Side-chain edits in a minibinder against ribosomal RNA small subunit methyltransferase G

A protein surface made mostly of loops poses a mixed chemical problem. A binder has to cover nonpolar side chains while accommodating the charges and backbone groups beside them, which are costly to remove from water. The site examined here, on ribosomal RNA small subunit methyltransferase G from Eubacteriales, was of this kind, with leucine and proline lying close to arginine and aspartate.

Target sequence: MMTYEAAKQLFDGAGLPLTESHFAQFQCYLAELTETNRHMNLTAITEPAEAWEKHFLDCAILLQKVQLPLGATCIDVGTGAGFPGMVLALLRPDLQVTLLDSLQKRIGFLEQTAAKLGLANVRCIHARAEDGAKLPELREQFDMATARAVAAMPVLTEYCLPFVKQGGVFAAMKGPSETAEQAETAAKLLGGEIVGEESYTLPTAGERKLIRIRKTAPTPQKYPRRSDKIKKQPLG

Starting binder, 84 residues: DPLLDFVDRLFAFLLDAAGGDSRRRKELRKMKARIKALFAFLNNANPEDLARYLRQLKRLIKREKNPVMKMLYKKLYKKFKAKQ

In silico complex, binder last:
Amino acid sequence: MMTYEAAKQLFDGAGLPLTESHFAQFQCYLAELTETNRHMNLTAITEPAEAWEKHFLDCAILLQKVQLPLGATCIDVGTGAGFPGMVLALLRPDLQVTLLDSLQKRIGFLEQTAAKLGLANVRCIHARAEDGAKLPELREQFDMATARAVAAMPVLTEYCLPFVKQGGVFAAMKGPSETAEQAETAAKLLGGEIVGEESYTLPTAGERKLIRIRKTAPTPQKYPRRSDKIKKQPLG
Amino acid sequence: DPLLDFVDRLFAFLLDAAGGDSRRRKELRKMKARIKALFAFLNNANPEDLARYLRQLKRLIKREKNPVMKMLYKKLYKKFKAKQ
């Protein structure tokens, strides 16, 4: 069982504030996640202390690493259980967060959870990333695209960068073995340039990495390609 | 707070005027929630960050096409500029 004191100490150790109201919202999120996970495989991590570190803290650190302007528009591509997008929306209520996922059941969970958390700044979209990025109302409309996913950097970049408006950023949450260099060719072809590669360490879970790609030009209309092409012939 | 009271009265009126138009009511509730979230965020901002956020709010005002939201963003700006 996680207490407010323990959660606050965890966040303080990372230099992040945590109010009692935030703690209550995160506990509600964990409860919804744990209950839903009994019949839908959303995450392997439901033990409270582990979830607080590997989900909530890890996602909150993104807000330290990316300076988002007031009211920024964000899309979480392949959001799954809502990481990082739901955490961003919770901690920054001024942001306008879109949660994109290809599975209808996950979208149902996300909508129910956002409502229960009282979040007014979240919308959920049921779509494949490559289809969503072709819609005029989504393509190149976001100040930030973000993803926490296992896909290799060139693949992830093609899925995500087309959502980013010029001057915006794609922020990829990765493990320690990924490098920004792996995405260099893909970034250039998709209208971006690598602007950061930062490692950070969670107290018990170990090393994490954030890779940032700035959108400097429009993405050519042929991108993103069909999913089978993206996976078989990554841009880089 | 007089601005929050104004927002509550304005959206109560707009929701009543929308009648049975469920799409319009949903849009109005989102607009109200947006303004209240921005108010709370700005109200809790430390002084160093507030100046930066106010410059960013000016850009939001410039780009906003909805006249109700634009007017409300201007009221937010005036309120928190005076607090500086």

Nothing was measured in a laboratory; structures and outcomes alike were computed. The starting binder set its second and third helices against two target loops, one carrying P69 and L70 and the other R92, P93 and D94. Each mutant was made from the best design so far and compared with it.

The first edit, L60F, enlarged a leucine in the binder's third helix that only grazed target L70. It was predicted to be tolerated. The phenylalanine rested more fully against L70, but binder R34 lost its contact with target Q96, perhaps offsetting any gain. The edit was not kept.

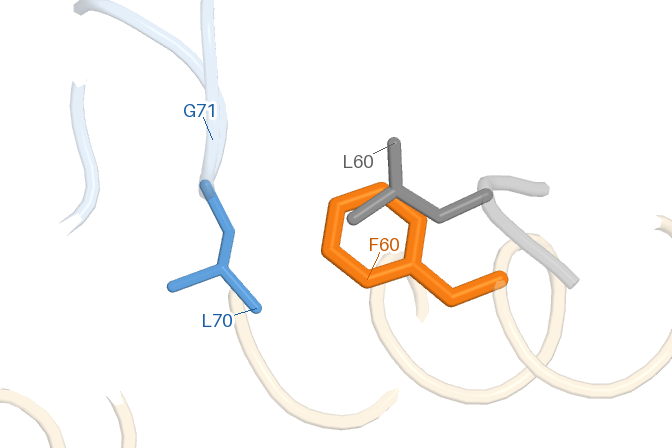
L60F beside target L70 and G71, with the old side chain in gray, the new one in orange and target residues in blue. Each close-up shows one of several predicted models, with close polar atoms joined by dashes; only those that persist from model to model count as bonds in the text.

Q56V replaced a third-helix glutamine that lay against target P69 and L70 and formed a hydrogen bond to the L70 backbone. The mutant came out behind in the prediction. It could not be placed reliably on the target, but a valine side chain cannot form that hydrogen bond, which was a plausible cause.

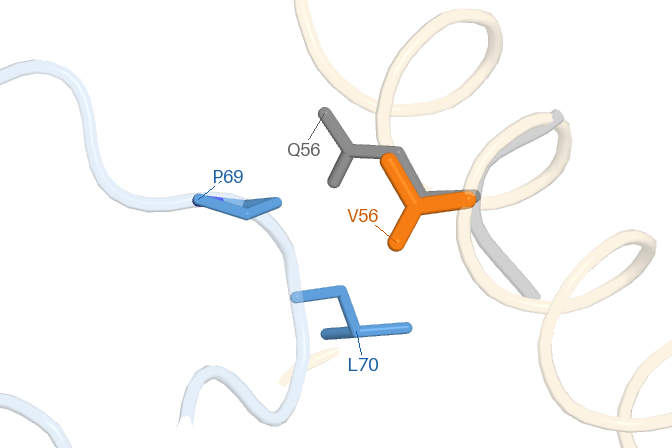
Q56V laid onto the earlier design's pose, with target P69 and L70.

In the second helix, L38N put a polar amide in place of a leucine that touched target L70 and D94. This was predicted to be severely damaging. No dependable binding arrangement emerged. The likely cost was the loss of nonpolar cover for L70, which asparagine is poorly suited to provide.

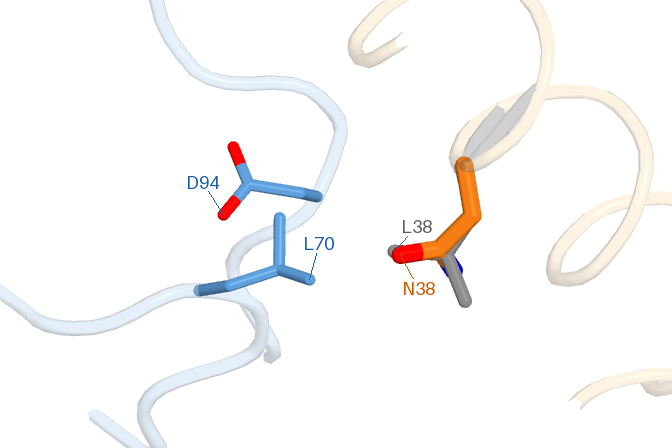
L38N superimposed on the earlier design's pose, near target L70 and D94.

A37G removed the methyl group with which this second-helix position met target P93. The mutant was predicted to bind much more tightly and became the best design so far. The glycine only brushed P93 and D94, while binder A33 gained contact with target A120 and binder A40 with P93. Binder R34 gave up its hydrogen bond to the D94 backbone. Removing the methyl probably let the helix settle closer to the loop, outweighing glycine's usual cost to helix stability.

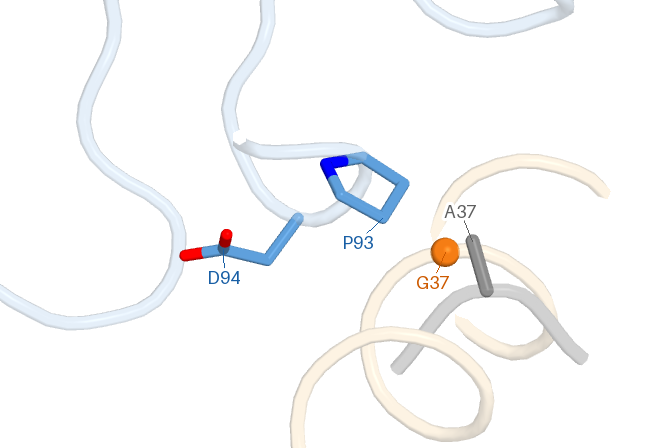
A37G with target P93 and D94.

G37R then exchanged that glycine, with its faint contact to target P93 and D94, for a long, positively charged side chain. It came out far behind in the prediction. The binder's placement was uncertain, so no new contacts could be assigned, but arginine was presumably too large for the space between helix and loop.

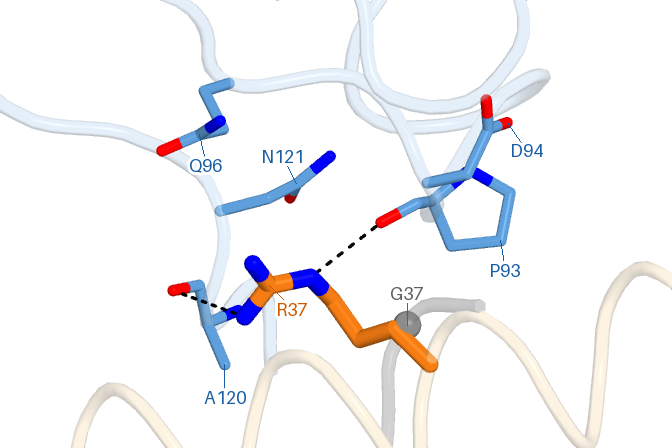
G37R among target P93, D94, Q96, A120 and N121.

F41K altered a second-helix phenylalanine whose ring spanned target L70, R92, P93 and D94. The mutant was predicted to bind much more weakly. The binder adopted a different pose, in which the lysine had no lasting contact with the target. Losing the ring and bringing a positive charge near R92 may both have contributed.

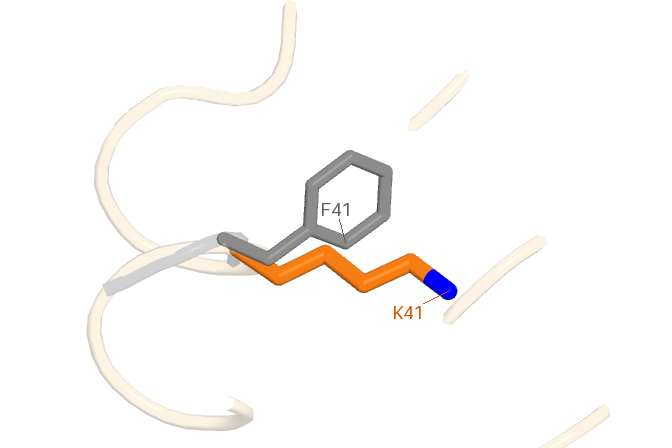
F41K with the old binder laid onto the new pose and no target residue near enough to draw.

G37N placed a compact, neutral amide where the binder's glycine skimmed target P93 and D94. The edit was predicted to be strongly damaging. Asparagine touched P93, but the contacts of binder A33 with target A120 and binder A40 with P93 disappeared. These were the contacts that had arrived with glycine, supporting the inference that a side chain here held the helix away from the target.

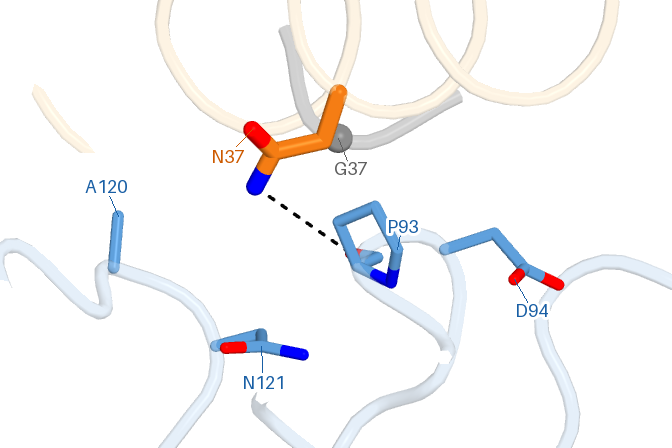
G37N with target P93, D94, A120 and N121.

One turn earlier in the same helix, A33T enlarged the alanine that met target A120. This mutant came out behind in the prediction. Threonine still reached A120, but neighboring binder R34 lost its contact with target Q96. The branched side chain may have fitted less easily at this edge, and threonine also favors helices less than alanine does.

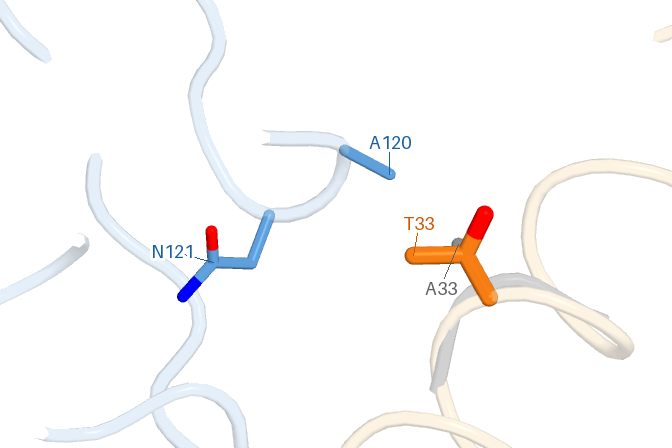
A33T next to target A120 and N121.

Q56D substituted a shorter, acidic residue for the binder glutamine that contacted target P69 and L70 and bonded to the L70 backbone. It was predicted to be advantageous and was carried forward with A37G. Aspartate kept the same contacts, including the hydrogen bond, while binder A40 lost touch with target P93. The contacts did not explain the gain, although a shorter side chain might have held the bond with less loss of flexibility.

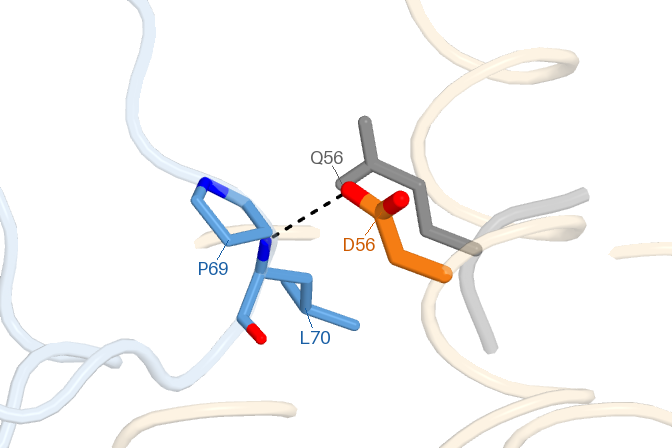
Q56D against target P69 and L70.

F41Y added a hydroxyl to the binder ring that lay across target L70, R92, P93 and D94. The mutant was predicted to bind more weakly. Tyrosine retained those contacts and added a hydrogen bond to R92, but binder L38 no longer reached D94. The extra bulk may have disturbed nearby packing by more than the new bond repaid.

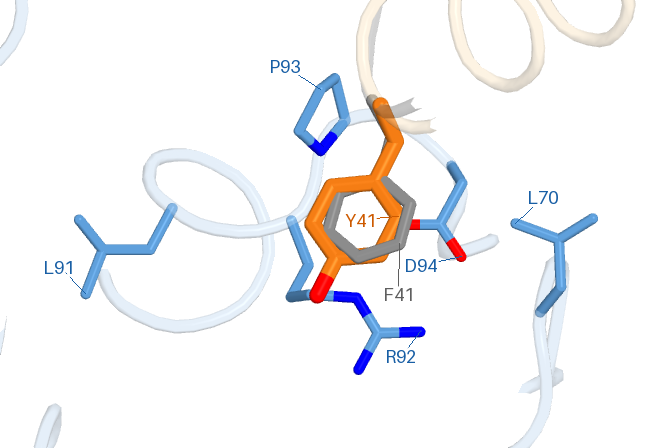
F41Y with target L70, L91, R92, P93 and D94.

F41K was made again, now in the design carrying D56, where the phenylalanine still touched target L70, R92, P93 and D94. It came out far behind in the prediction. As before, the pose changed and the lysine found no stable partner, suggesting that a long cationic side chain was a poor match with either residue at binder position 56.

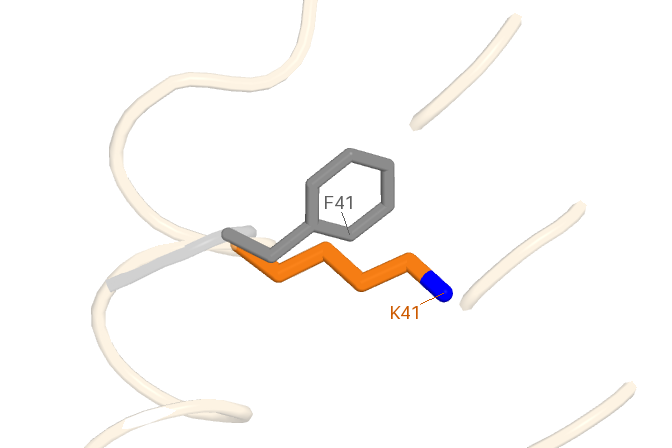
F41K with the old binder superimposed on the new pose, where no target residue lay within drawing range.

F41T replaced the same ring, and its broad contact with both target loops, with a small branched side chain bearing a hydroxyl. This mutant came out ahead in the prediction, and F41T joined A37G and Q56D in the best design so far. Threonine touched target L70 and D94 and formed hydrogen bonds to both the backbone and the side chain of D94. Binder Y53 now lay against target R92 and bonded to it, although binder R63 came near the like charge of target K165. Threonine apparently placed its hydroxyl at the proper reach for D94, as tyrosine had not, and left room for Y53 to engage R92.

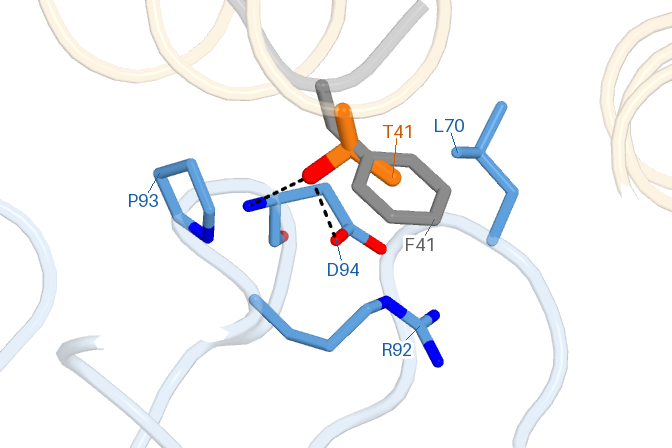
F41T with target L70, R92, P93 and D94.

R52H changed a binder arginine that, in this design, rested on target Q67 and formed a hydrogen bond to the backbone of target L68. The edit was predicted to be tolerated. Histidine made no persistent contact with the target, which implied that the arginine's interactions had added little overall. Arginine was retained.

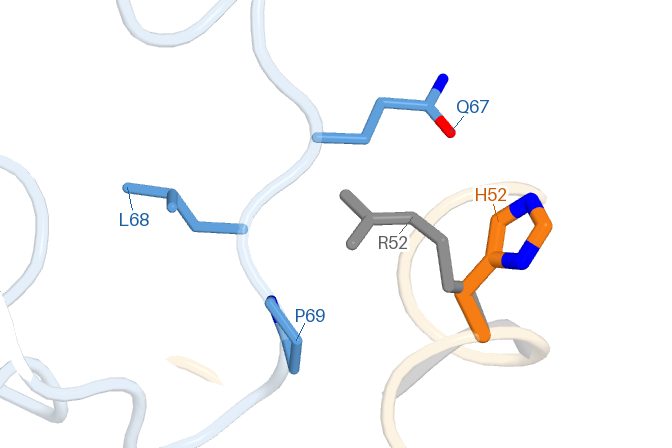
R52H near target Q67, L68 and P69.

D56M put a flexible, nonpolar side chain in place of the binder aspartate that touched target P69 and L70 and bonded to the L70 backbone. The mutant was predicted to bind far more weakly. Methionine still met both residues, but the hydrogen bond was gone, and binder T41 and L42 lost contact with L70. Binder R63 moved away from target K165, evidently too small a relief to compensate. The bond may have helped to align the L70 loop with both helices.

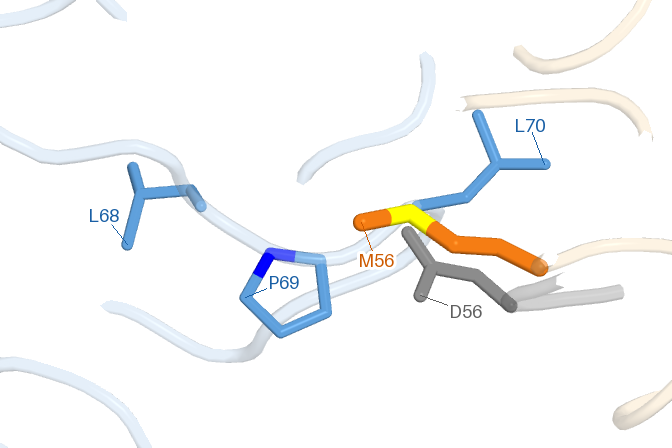
D56M with target L68, P69 and L70.

D56L exchanged that same backbone-bonded aspartate for a hydrocarbon side chain of similar shape. This was predicted to be highly damaging. Leucine touched only target L70, without a hydrogen bond, and binder T41, L42 and L57 all parted from L70. Binder N44 picked up contacts with target T19 and H22, including a hydrogen bond to H22, suggesting that the binder had shifted. Together with valine and methionine, leucine pointed to a need for a polar group at position 56.

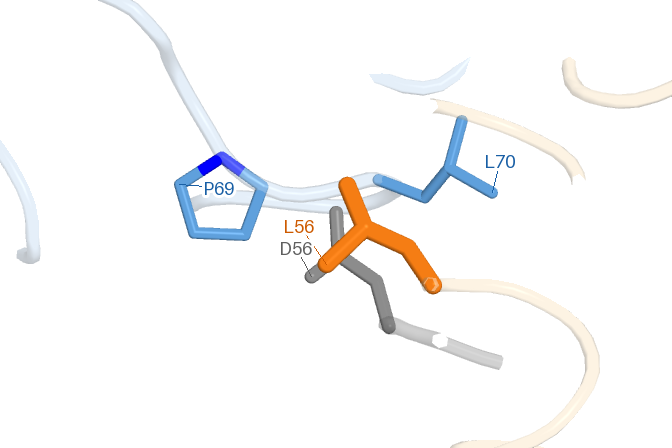
D56L beside target P69 and L70.

N46S shortened an asparagine in a binder loop that had no sustained contact with the target. The prediction was essentially unchanged, and the edit was not kept. Serine made no regular contact either, as might be expected for an exchange of small polar residues outside the interface.

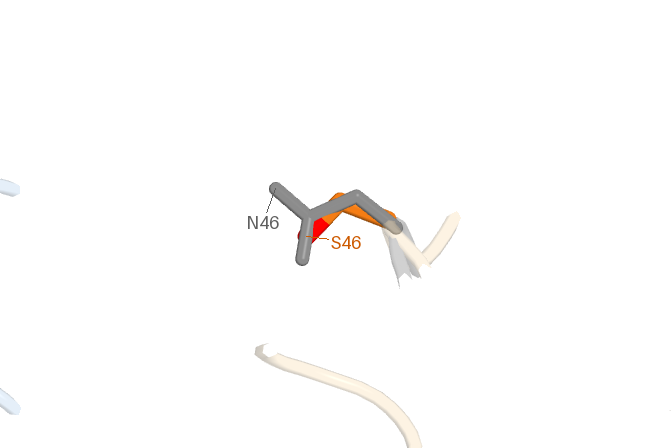
N46S, with no target residue close enough to be shown.

L38I moved the branch point of the second-helix leucine that touched target L70 and D94. The mutant came out level in the prediction, so leucine stayed. Isoleucine preserved both contacts. Set beside L38N, this suggested that nonpolar character mattered more here than exact shape.

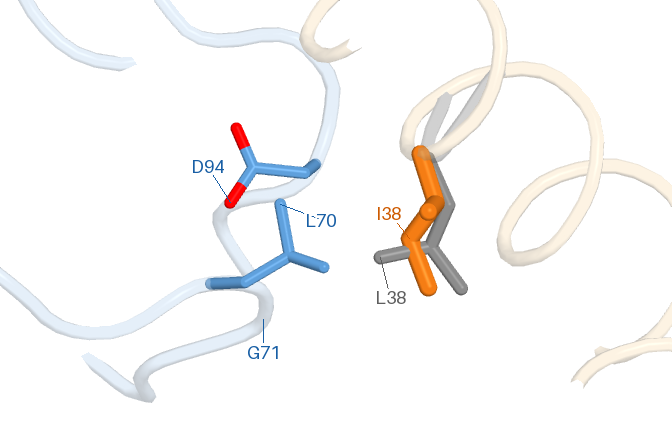
L38I with target L70, G71 and D94.

The best design overall carried A37G, Q56D and F41T. It was predicted to bind much more tightly than the starting binder, and its interface was modelled with confidence.

Final sequence: DPLLDFVDRLFAFLLDAAGGDSRRRKELRKMKARIKGLFATLNNANPEDLARYLRDLKRLIKREKNPVMKMLYKKLYKKFKAKQ

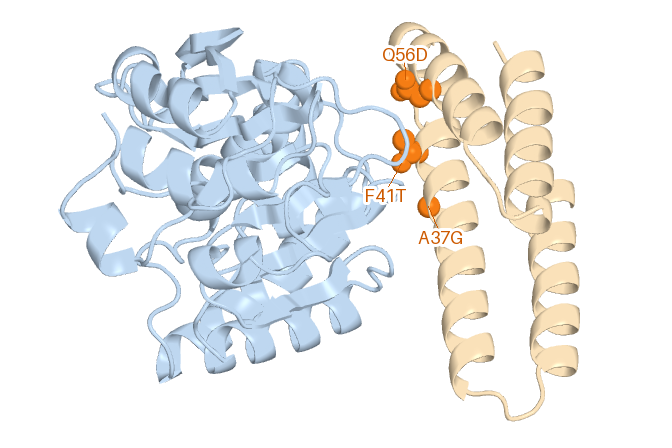
The final complex, with the target in pale blue, the binder in pale orange and the side chains that differ from the start as orange spheres.

The predictions favored a binder that surrounded target L70 with nonpolar surface and secured the two loops with short polar side chains. Binder L38, L42, Y53 and L57 supplied that surface, though only position 38 was varied, and there leucine and isoleucine served about equally. Position 56 needed a hydrogen bond to the L70 backbone, with aspartate preferred to glutamine. At position 41, threonine bonded to target D94 was preferred to an aromatic ring and was accompanied by a bond from binder Y53 to target R92. Position 37, facing target P93, did best as glycine, and position 33 did better as alanine than as threonine.

The predictions disfavored every side chain tried at binder position 37, asparagine at 38, lysine and to a lesser degree tyrosine at 41, and nonpolar residues at 56. The edits at 46, 52 and 60 made little difference. An added contact or hydrogen bond was not sufficient by itself: the favored designs combined well-placed polar groups with a close helix approach and intact packing around target L70.